Client: The target is a fungal 3-hydroxyanthranilate 3,4-dioxygenase: MLTQPINLPKWLEENSHLLKPPINNYCVYNEGFTVMIVGGPNARTDYHINQTPEWFYQHRGAMLLKIVDPTDNNTFKDIIIRQGDMFLLPPNTPHNPVRFADTVGIVLEQERPEGSIDRMRWYCQSCKEIVHEASFHCTDLGTQIKAAVEAFKEDEEKRTCKKCGEVAAWKPAEGSLKDPNLEEA

The starting design is a 67-residue minibinder: QTFDELVAELSPDMQRQVREAAQMPIDEMIGELVKLFNQTRDQQDATLLHELVAILDEDDDFVFNFF

Computed backbone of the complex, before any changes:
Amino acid sequence: MLTQPINLPKWLEENSHLLKPPINNYCVYNEGFTVMIVGGPNARTDYHINQTPEWFYQHRGAMLLKIVDPTDNNTFKDIIIRQGDMFLLPPNTPHNPVRFADTVGIVLEQERPEGSIDRMRWYCQSCKEIVHEASFHCTDLGTQIKAAVEAFKEDEEKRTCKKCGEVAAWKPAEGSLKDPNLEEA
Amino acid sequence: QTFDELVAELSPDMQRQVREAAQMPIDEMIGELVKLFNQTRDQQDATLLHELVAILDEDDDFVFNFF
């Protein structure tokens, strides 16, 4: 049965309370494509690797999409997606979406093909080596991600860089993320 | 509001589903409630499920994304 169109400004007037921690995203469509309305804030250090592309749009305010660019020698890059911007993330690009309070975005992902493997990865802040990686076939993104994050948080050995010995953080340090929404004050 | 008070305000069918989930270990229960949150189109149930997850999940540092 066909659903009615969703008017995003009207939906936000009635439902923006659903876009805050502990669940800052709400899935409005999940047939063939997963379409999520996403708020903030979000404070994690894991990078996600999806073997399919992801599409980003900012309706209100800006987000910061941190990536590791495999087409450019695995260089770390920050992509600011500002209000009104659309961005298509290619497959197999490690990414860490950073979202801020009172912002609203849309993310579109496709249903994973059979045999698709999602990965979560943490990098050493000092030497940029991979510290730990978990993998799964994504059937329930939130619970599978949470399990991987908790395993990383609870095990210092997983968090210890094998190259330099630094212990990686499982959440960003206070004040370490520059909020692009505050730059024009 | 307590867990039982929030559950009592859910629609009857959602109450049944939440009580079934409550028989699971806590981490599995939270995951099931997040699934129900993203499946329901009842605004009252969505609001209550969001609140239920908030009181059950003691990990203040984790935020569910990409649902």
């Amino acid at each position: 049965m066909l659903t009615q169109p969703i008017n995003l400004p009207k939906w936000l007037e009635e439902n923006s309370h659903l876009l805050k921690p502990p669940i800052n995203n709400y899935c409005v469509y999940n047939e063939g494509f997963t379409v999520m309305i996403v708020g903030g804030p979000n404070a994690r250090t894991d990078y996600h690797i999806n073997q399919t592309p992801e599409w980003f749009y900012q309706h209100r305010g800006a987000m910061l999409l941190k990536i590791v660019d495999p087409t450019d020698n695995n260089t770390f890059k920050d992509i600011i997606i500002r209000q009104g911007d659309m961005f298509l993330l290619p497959p197999n690009t490690p990414h860490n979406p950073v979202r801020f309070a009172d912002t609203v975005g849309i993310v579109l992902e496709q249903e994973r093909p059979e045999g698709s493997i999602d990965r979560m990865r943490w990098y050493c802040q000092s030497c940029k080596e991979i510290v730990h990686e978990a993998s799964f076939h994504c059937t329930d993104l939130g619970t599978q991600i949470k399990a991987a994050v908790e395993a990383f948080k609870e095990d210092e050995e997983k968090r210890t860089c094998k190259k330099c010995g630094e212990v990686a953080a499982w959440k960003p340090a206070e004040g370490s993320l520059k909020d692009p929404n505050l730059e024009e004050a | 509001q307590t867990f039982d008070e929030l559950v009592a305000e859910l629609s009857p069918d959602m109450q049944r589903q939440v009580r079934e989930a409550a028989q699971m270990p806590i981490d599995e229960m939270i995951g099931e409630l997040v699934k129900l949150f993203n499946q329901t189109r009842d605004q009252q149930d969505a609001t209550l499920l969001h609140e239920l997850v908030a009181i059950l999940d003691e990990d203040d540092d984790f935020v569910f994304n990409f649902f």

Where does it sit?

Consultant: Every structure and binding effect here is a computational prediction, with no measurement behind it. The binder's third and fourth helices cover the target's Leu18, Pro22, Ile23 and Tyr26. Its acidic, aromatic tail runs past target Asn24 and Arg44 and along the helix bearing Lys146. This design is our reference until a candidate improves on it.

Client: Is K35S+H50V harmful or helpful to the complex?

Consultant: Harmful, by prediction. Binder His50 rests against target Leu18 and Ile23 and hydrogen-bonds to the backbone of Lys20 and Ile23. Valine's short side chain cannot make those bonds and hardly reaches the surface. Ser35 also gives up lysine's contact with target Asp140, so either swap could be responsible.

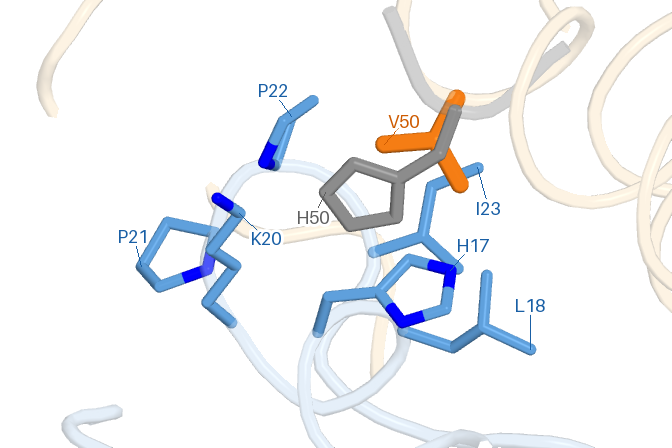
H50V near target Leu18, Lys20 and Ile23, with the old side chain gray, the new one orange and target residues blue. Only one of the repeated predictions is pictured each time, with dashes for its possible hydrogen bonds; some don't hold up in repeat predictions, and the text doesn't count them.

Client: After V53Y+D59K, does the binder attach better?

Consultant: No, it is predicted to attach less well. Tyr53 meets the same target residues as valine, Pro22 and Ile23. In the tail, Lys59 loses aspartate's salt bridges to target Lys146 and Lys153. Putting a positive charge near those lysines is a plausible cost.

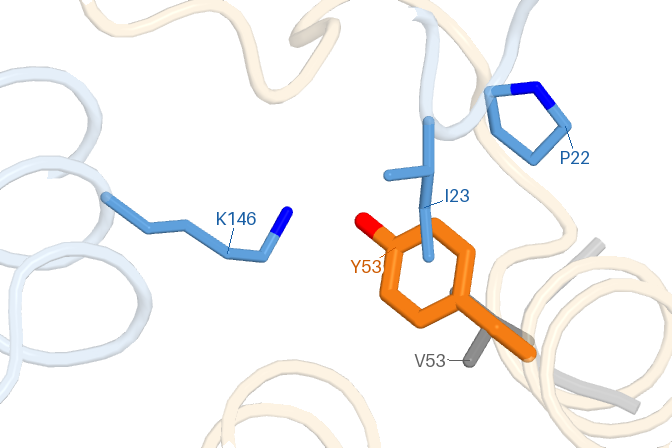
V53Y beside target Pro22, Ile23 and Lys146.

Client: With Q43L+F67Q, is binding increased, decreased or unchanged?

Consultant: Increased in the prediction, so this candidate becomes the reference. On the fourth helix, Leu43 trades glutamine's hydrogen bond to the target's Glu14 backbone for packing against Trp11, Asn15 and Tyr26. At the binder's tip, Gln67 trades phenylalanine's contact with target Leu141 for a hydrogen bond to His48. Leucine plausibly suits the aromatic patch and glutamine the polar partner, but their contributions cannot be separated.

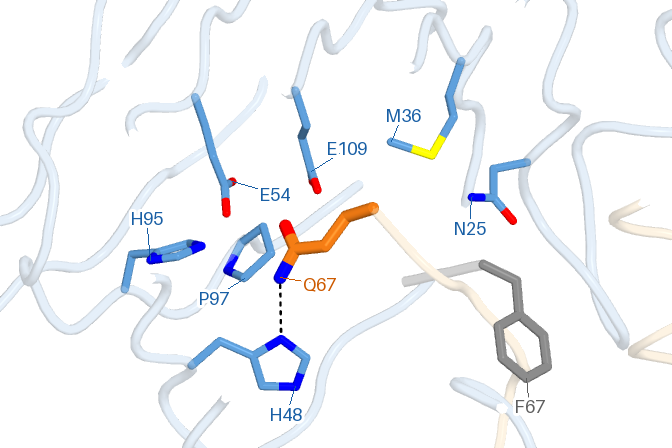
F67Q, with the old binder laid onto the new pose, near target His48, Pro97 and Glu109.

Client: How would binding shift with A54Q+V63Y?

Consultant: It would be expected to weaken. Gln54 keeps alanine's contact with target Pro22. In the tail, Val63 nestles against target Pro21, Asn24 and Asn42, whereas tyrosine only grazes Asn42 and Lys146. The ring may be too bulky there, and neighboring binder Phe62 loses contact with target Arg44.

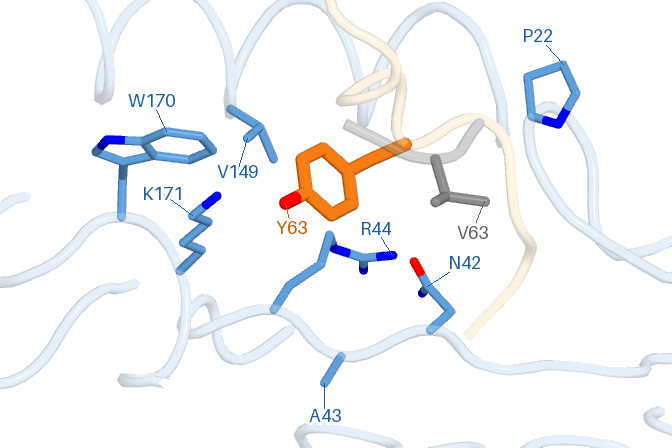
V63Y near target Pro22, Asn42 and Arg44.

Client: Does R41Q+V53I help or harm the complex?

Consultant: It is predicted to harm it. Loop residue 41 only skims target Tyr26 and Val28 in either form, while Ile53 reaches target Ile23 as well as Pro22. Those contacts explain little, although elsewhere binder Phe64 loses a backbone hydrogen bond to target Asn24.

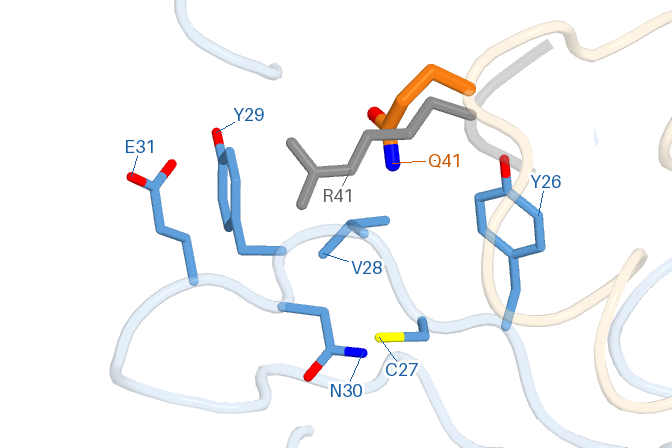
R41Q alongside target Tyr26, Val28 and Tyr29.

Client: Does D42E+F62Y make the binder attach better?

Consultant: No, modelled attachment is poorer. Residue 42 stays at the fringe of target Tyr26. Binder Phe62 lies among target Arg44, Ile145, Lys146 and Val149, but tyrosine retains only Lys146. Its added hydroxyl may fit badly among those hydrocarbon surfaces.

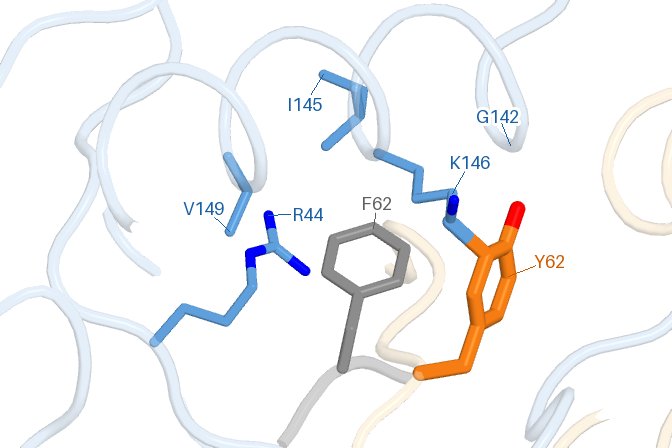
F62Y with target Arg44, Ile145, Lys146 and Val149.

Client: How would you classify the effect of T40F+V63S on binding?

Consultant: As a predicted decrease. Binder Thr40 hydrogen-bonds through its backbone to target Tyr26, while Phe40 finds no lasting contact, perhaps because the loop shifts. Ser63 replaces valine's packing with hydrogen bonds to target Asn24 and the Pro22 backbone. New hydrogen bonds do not guarantee a better design.

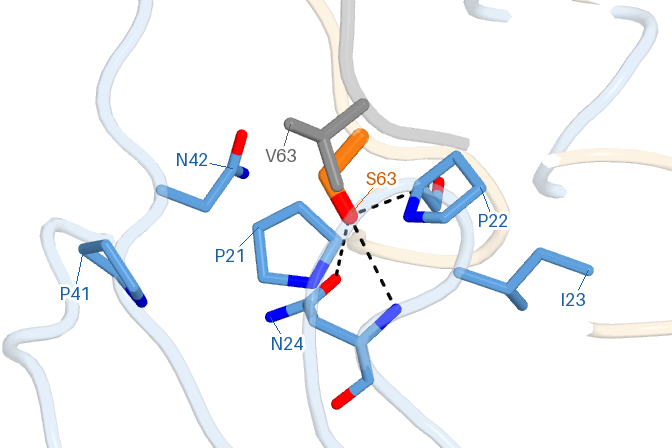
V63S among target Pro21, Pro22, Asn24 and Asn42.

Client: What would happen to binding with F37W+L43F?

Consultant: It is predicted to weaken sharply. In the reference, Phe37 on the third helix covers target Leu18, Ile23 and Tyr26, and Leu43 also meets Tyr26. Enlarging both might crowd that patch, but this candidate has no reliable modelled placement, so its contacts cannot be interpreted.

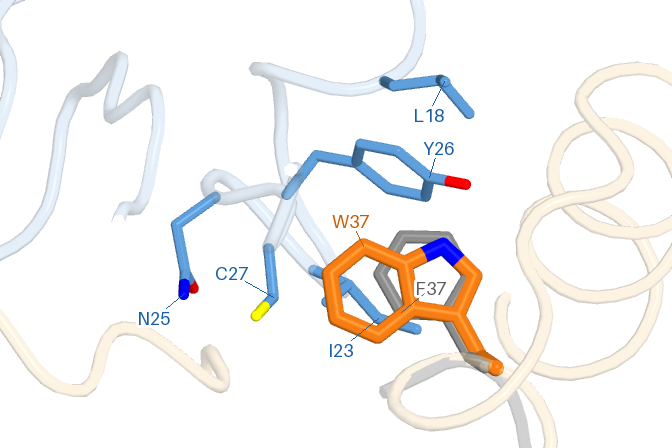
F37W with target Leu18, Ile23 and Tyr26.

Client: Is K35R+L43F helpful or harmful?

Consultant: Harmful, as computed. Phe43 meets target Trp11, Asn15 and Tyr26 just as leucine does, so the ring adds no new partner. Arg35 only brushes target Asp140, where lysine packs against it. The contacts do not settle which swap matters.

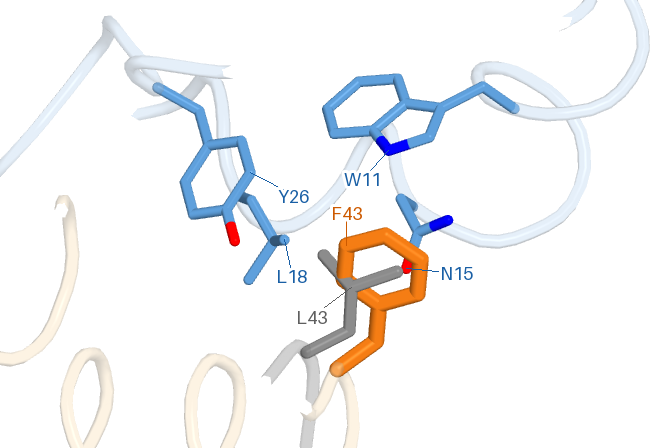
L43F beside target Trp11, Asn15 and Tyr26.

Client: After N38Q+F66G, is attachment better than before?

Consultant: Yes, predicted attachment improves, and both swaps join the reference. Binder Asn38 scarcely reaches target Cys27, while the longer glutamine hydrogen-bonds to Asn25. Gly66 gives up phenylalanine's packing against target Asn25, Met36 and Leu141, and binder Gln67 gains contact with target Glu109. Extra reach at 38, a more flexible tail, or both could explain it.

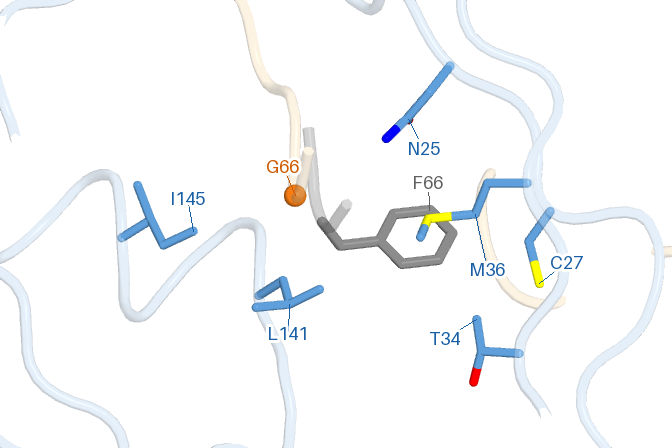
F66G near target Asn25, Met36 and Leu141.

Client: Does F37W+D59S leave binding increased, decreased or unchanged?

Consultant: Greatly decreased, in the prediction. Trp37 keeps target Ile23 and Tyr26 but exchanges Leu18 for Asn25, and binder Gln38 loses its hydrogen bond to that asparagine. Ser59 forfeits the salt bridges to target Lys146 and Lys153. Both candidates with Trp37 fare very poorly, suggesting it is too large, though neither isolates it.

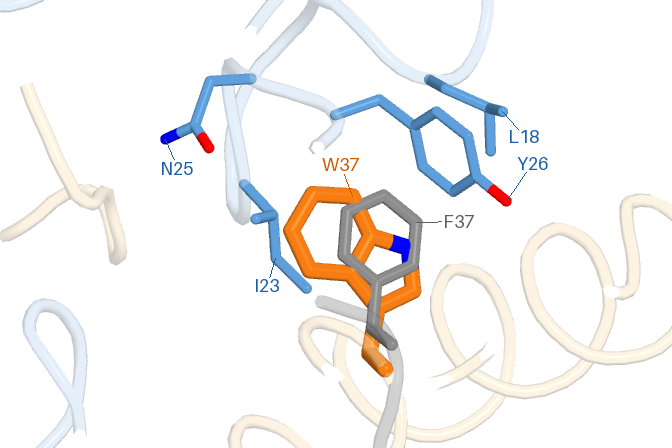
F37W beside target Leu18, Ile23, Asn25 and Tyr26.

Client: How would binding shift if the binder took on F64Y+N65D?

Consultant: It would be expected to strengthen, making this the reference. Tyr64 keeps phenylalanine's backbone hydrogen bonds with target Pro22 and Asn24 and its packing against Ile23 and Lys146, then adds a hydrogen bond to Lys146. Asp65 trades asparagine's hydrogen bonds to target Asn24, Asn25 and Arg44 for one to Asn42 and a salt bridge with Arg44. Both swaps plausibly complement the positive charges here.

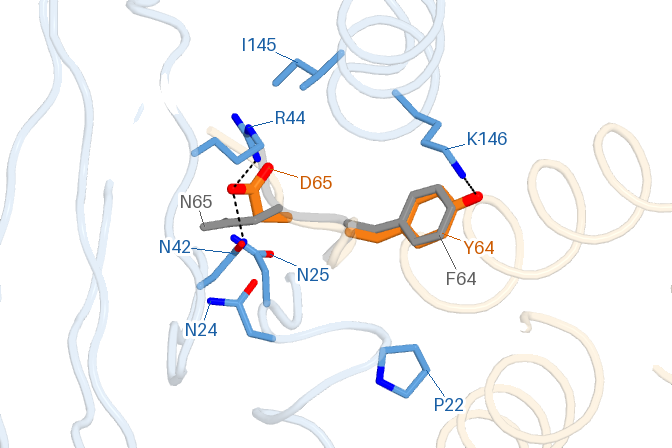
F64Y+N65D with target Asn24, Asn42, Arg44 and Lys146.

Client: Is F62M+V63L harmful or helpful to the complex?

Consultant: The prediction is that it is harmful. Met62 leaves target Arg44 and Ile145, keeping Lys146 and Val149 and reaching Glu150, Lys153 and Trp170. Leu63 loses valine's contacts with target Ile23 and Asn24 and its backbone hydrogen bond to Asn42. Both remain hydrophobic, so shape seems to matter too.

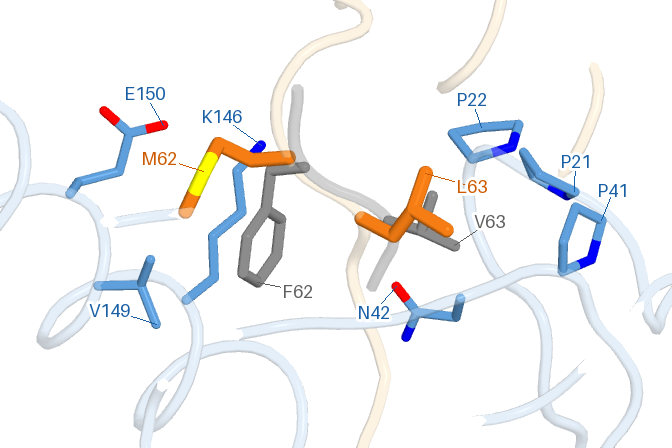
F62M+V63L near target Pro21, Pro22, Asn42, Lys146 and Val149.

Client: Does the binder attach better with T47S+D60S?

Consultant: No, it is computed to attach less well. Ser47 keeps the hydrogen bond to target His17 but loses threonine's packing there, probably for lack of the methyl group. Binder Asp60 has no lasting partner, and Ser60 only grazes target Lys146. The lost packing may contribute, as may binder Ala46 parting from target Leu18.

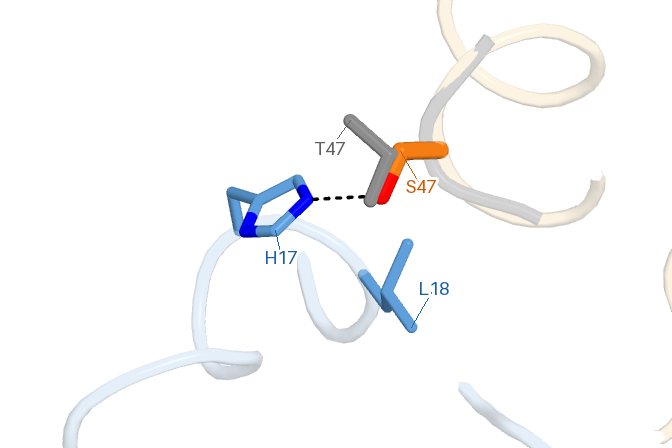
T47S beside target His17 and Leu18.

Client: How would you classify binding after H50Y+E58K?

Consultant: Greatly decreased, by prediction. Tyr50 still covers target Leu18 and Ile23 and adds Pro22, but its hydrogen bonds go to the backbone of Lys20 and Pro21 instead of Lys20 and Ile23. Binder Gln38 and Arg41 also lose bonds to the target's backbone, so the larger ring may displace the binder. Residue 58 has no stable contact either way, though its charge reversal could act at a distance.

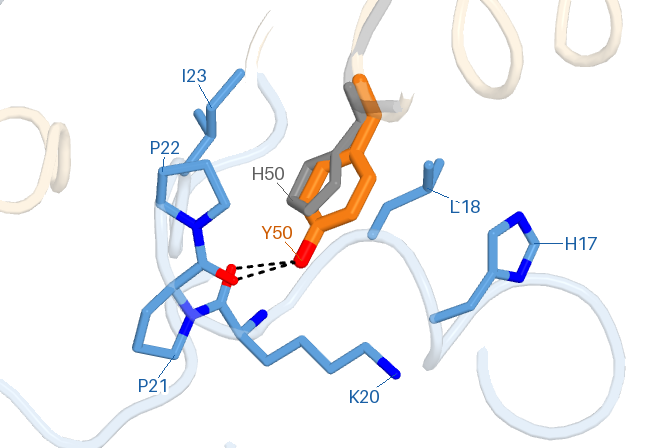
H50Y among target Leu18, Lys20, Pro21 and Ile23.

Client: How would T40V+Y64E shift binding?

Consultant: It would be expected to weaken greatly. Val40 preserves the backbone hydrogen bond to target Tyr26. Glu64 loses tyrosine's backbone pairing with target Pro22 and Asn24, its packing against Ile23 and Lys146, and its hydrogen bond to Lys146. The ring probably seats the tail in a way a flexible, charged side chain cannot.

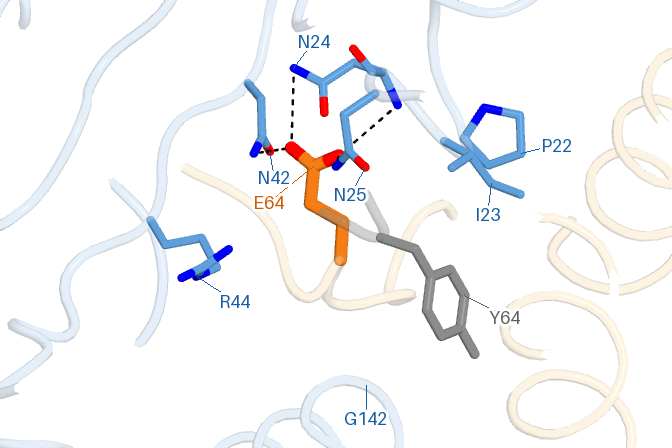
Y64E near target Pro22, Ile23, Asn24 and Arg44.

Client: Which design is best overall?

Consultant: The one carrying N38Q+Q43L+F64Y+N65D+F66G+F67Q, with a confidently modelled interface and far better predicted binding than the start: QTFDELVAELSPDMQRQVREAAQMPIDEMIGELVKLFQQTRDLQDATLLHELVAILDEDDDFVYDGQ

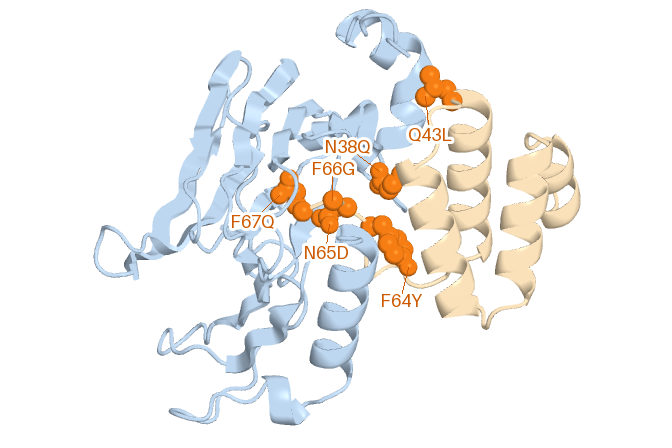
The final complex, with the target pale blue, the binder pale orange and side chains that differ from the start as orange spheres.

Client: What does this target want from a binder?

Consultant: The swaps come in pairs, so preferences at single positions are inferences. On the binder's helices, the predictions favor Phe37 and His50 over the target's Leu18 and Ile23, Leu43 against its Tyr26, Thr47 at its His17, and Gln38 reaching the backbone of its Asn25 and Cys27.

In the binder's tail, they favor a nonpolar ring at 62, compact valine at 63, tyrosine at 64 and a flexible, polar ending of Gly66 and Gln67. Aspartates at 59, 61 and 65 complement the target's Lys146, Lys153, Lys171 and Arg44.

They argue against larger rings at binder positions 37, 43, 50 and 62, replacing Val63, removing the negative charge at 59, and giving up either histidine's hydrogen bonds at 50 or the ring at 64.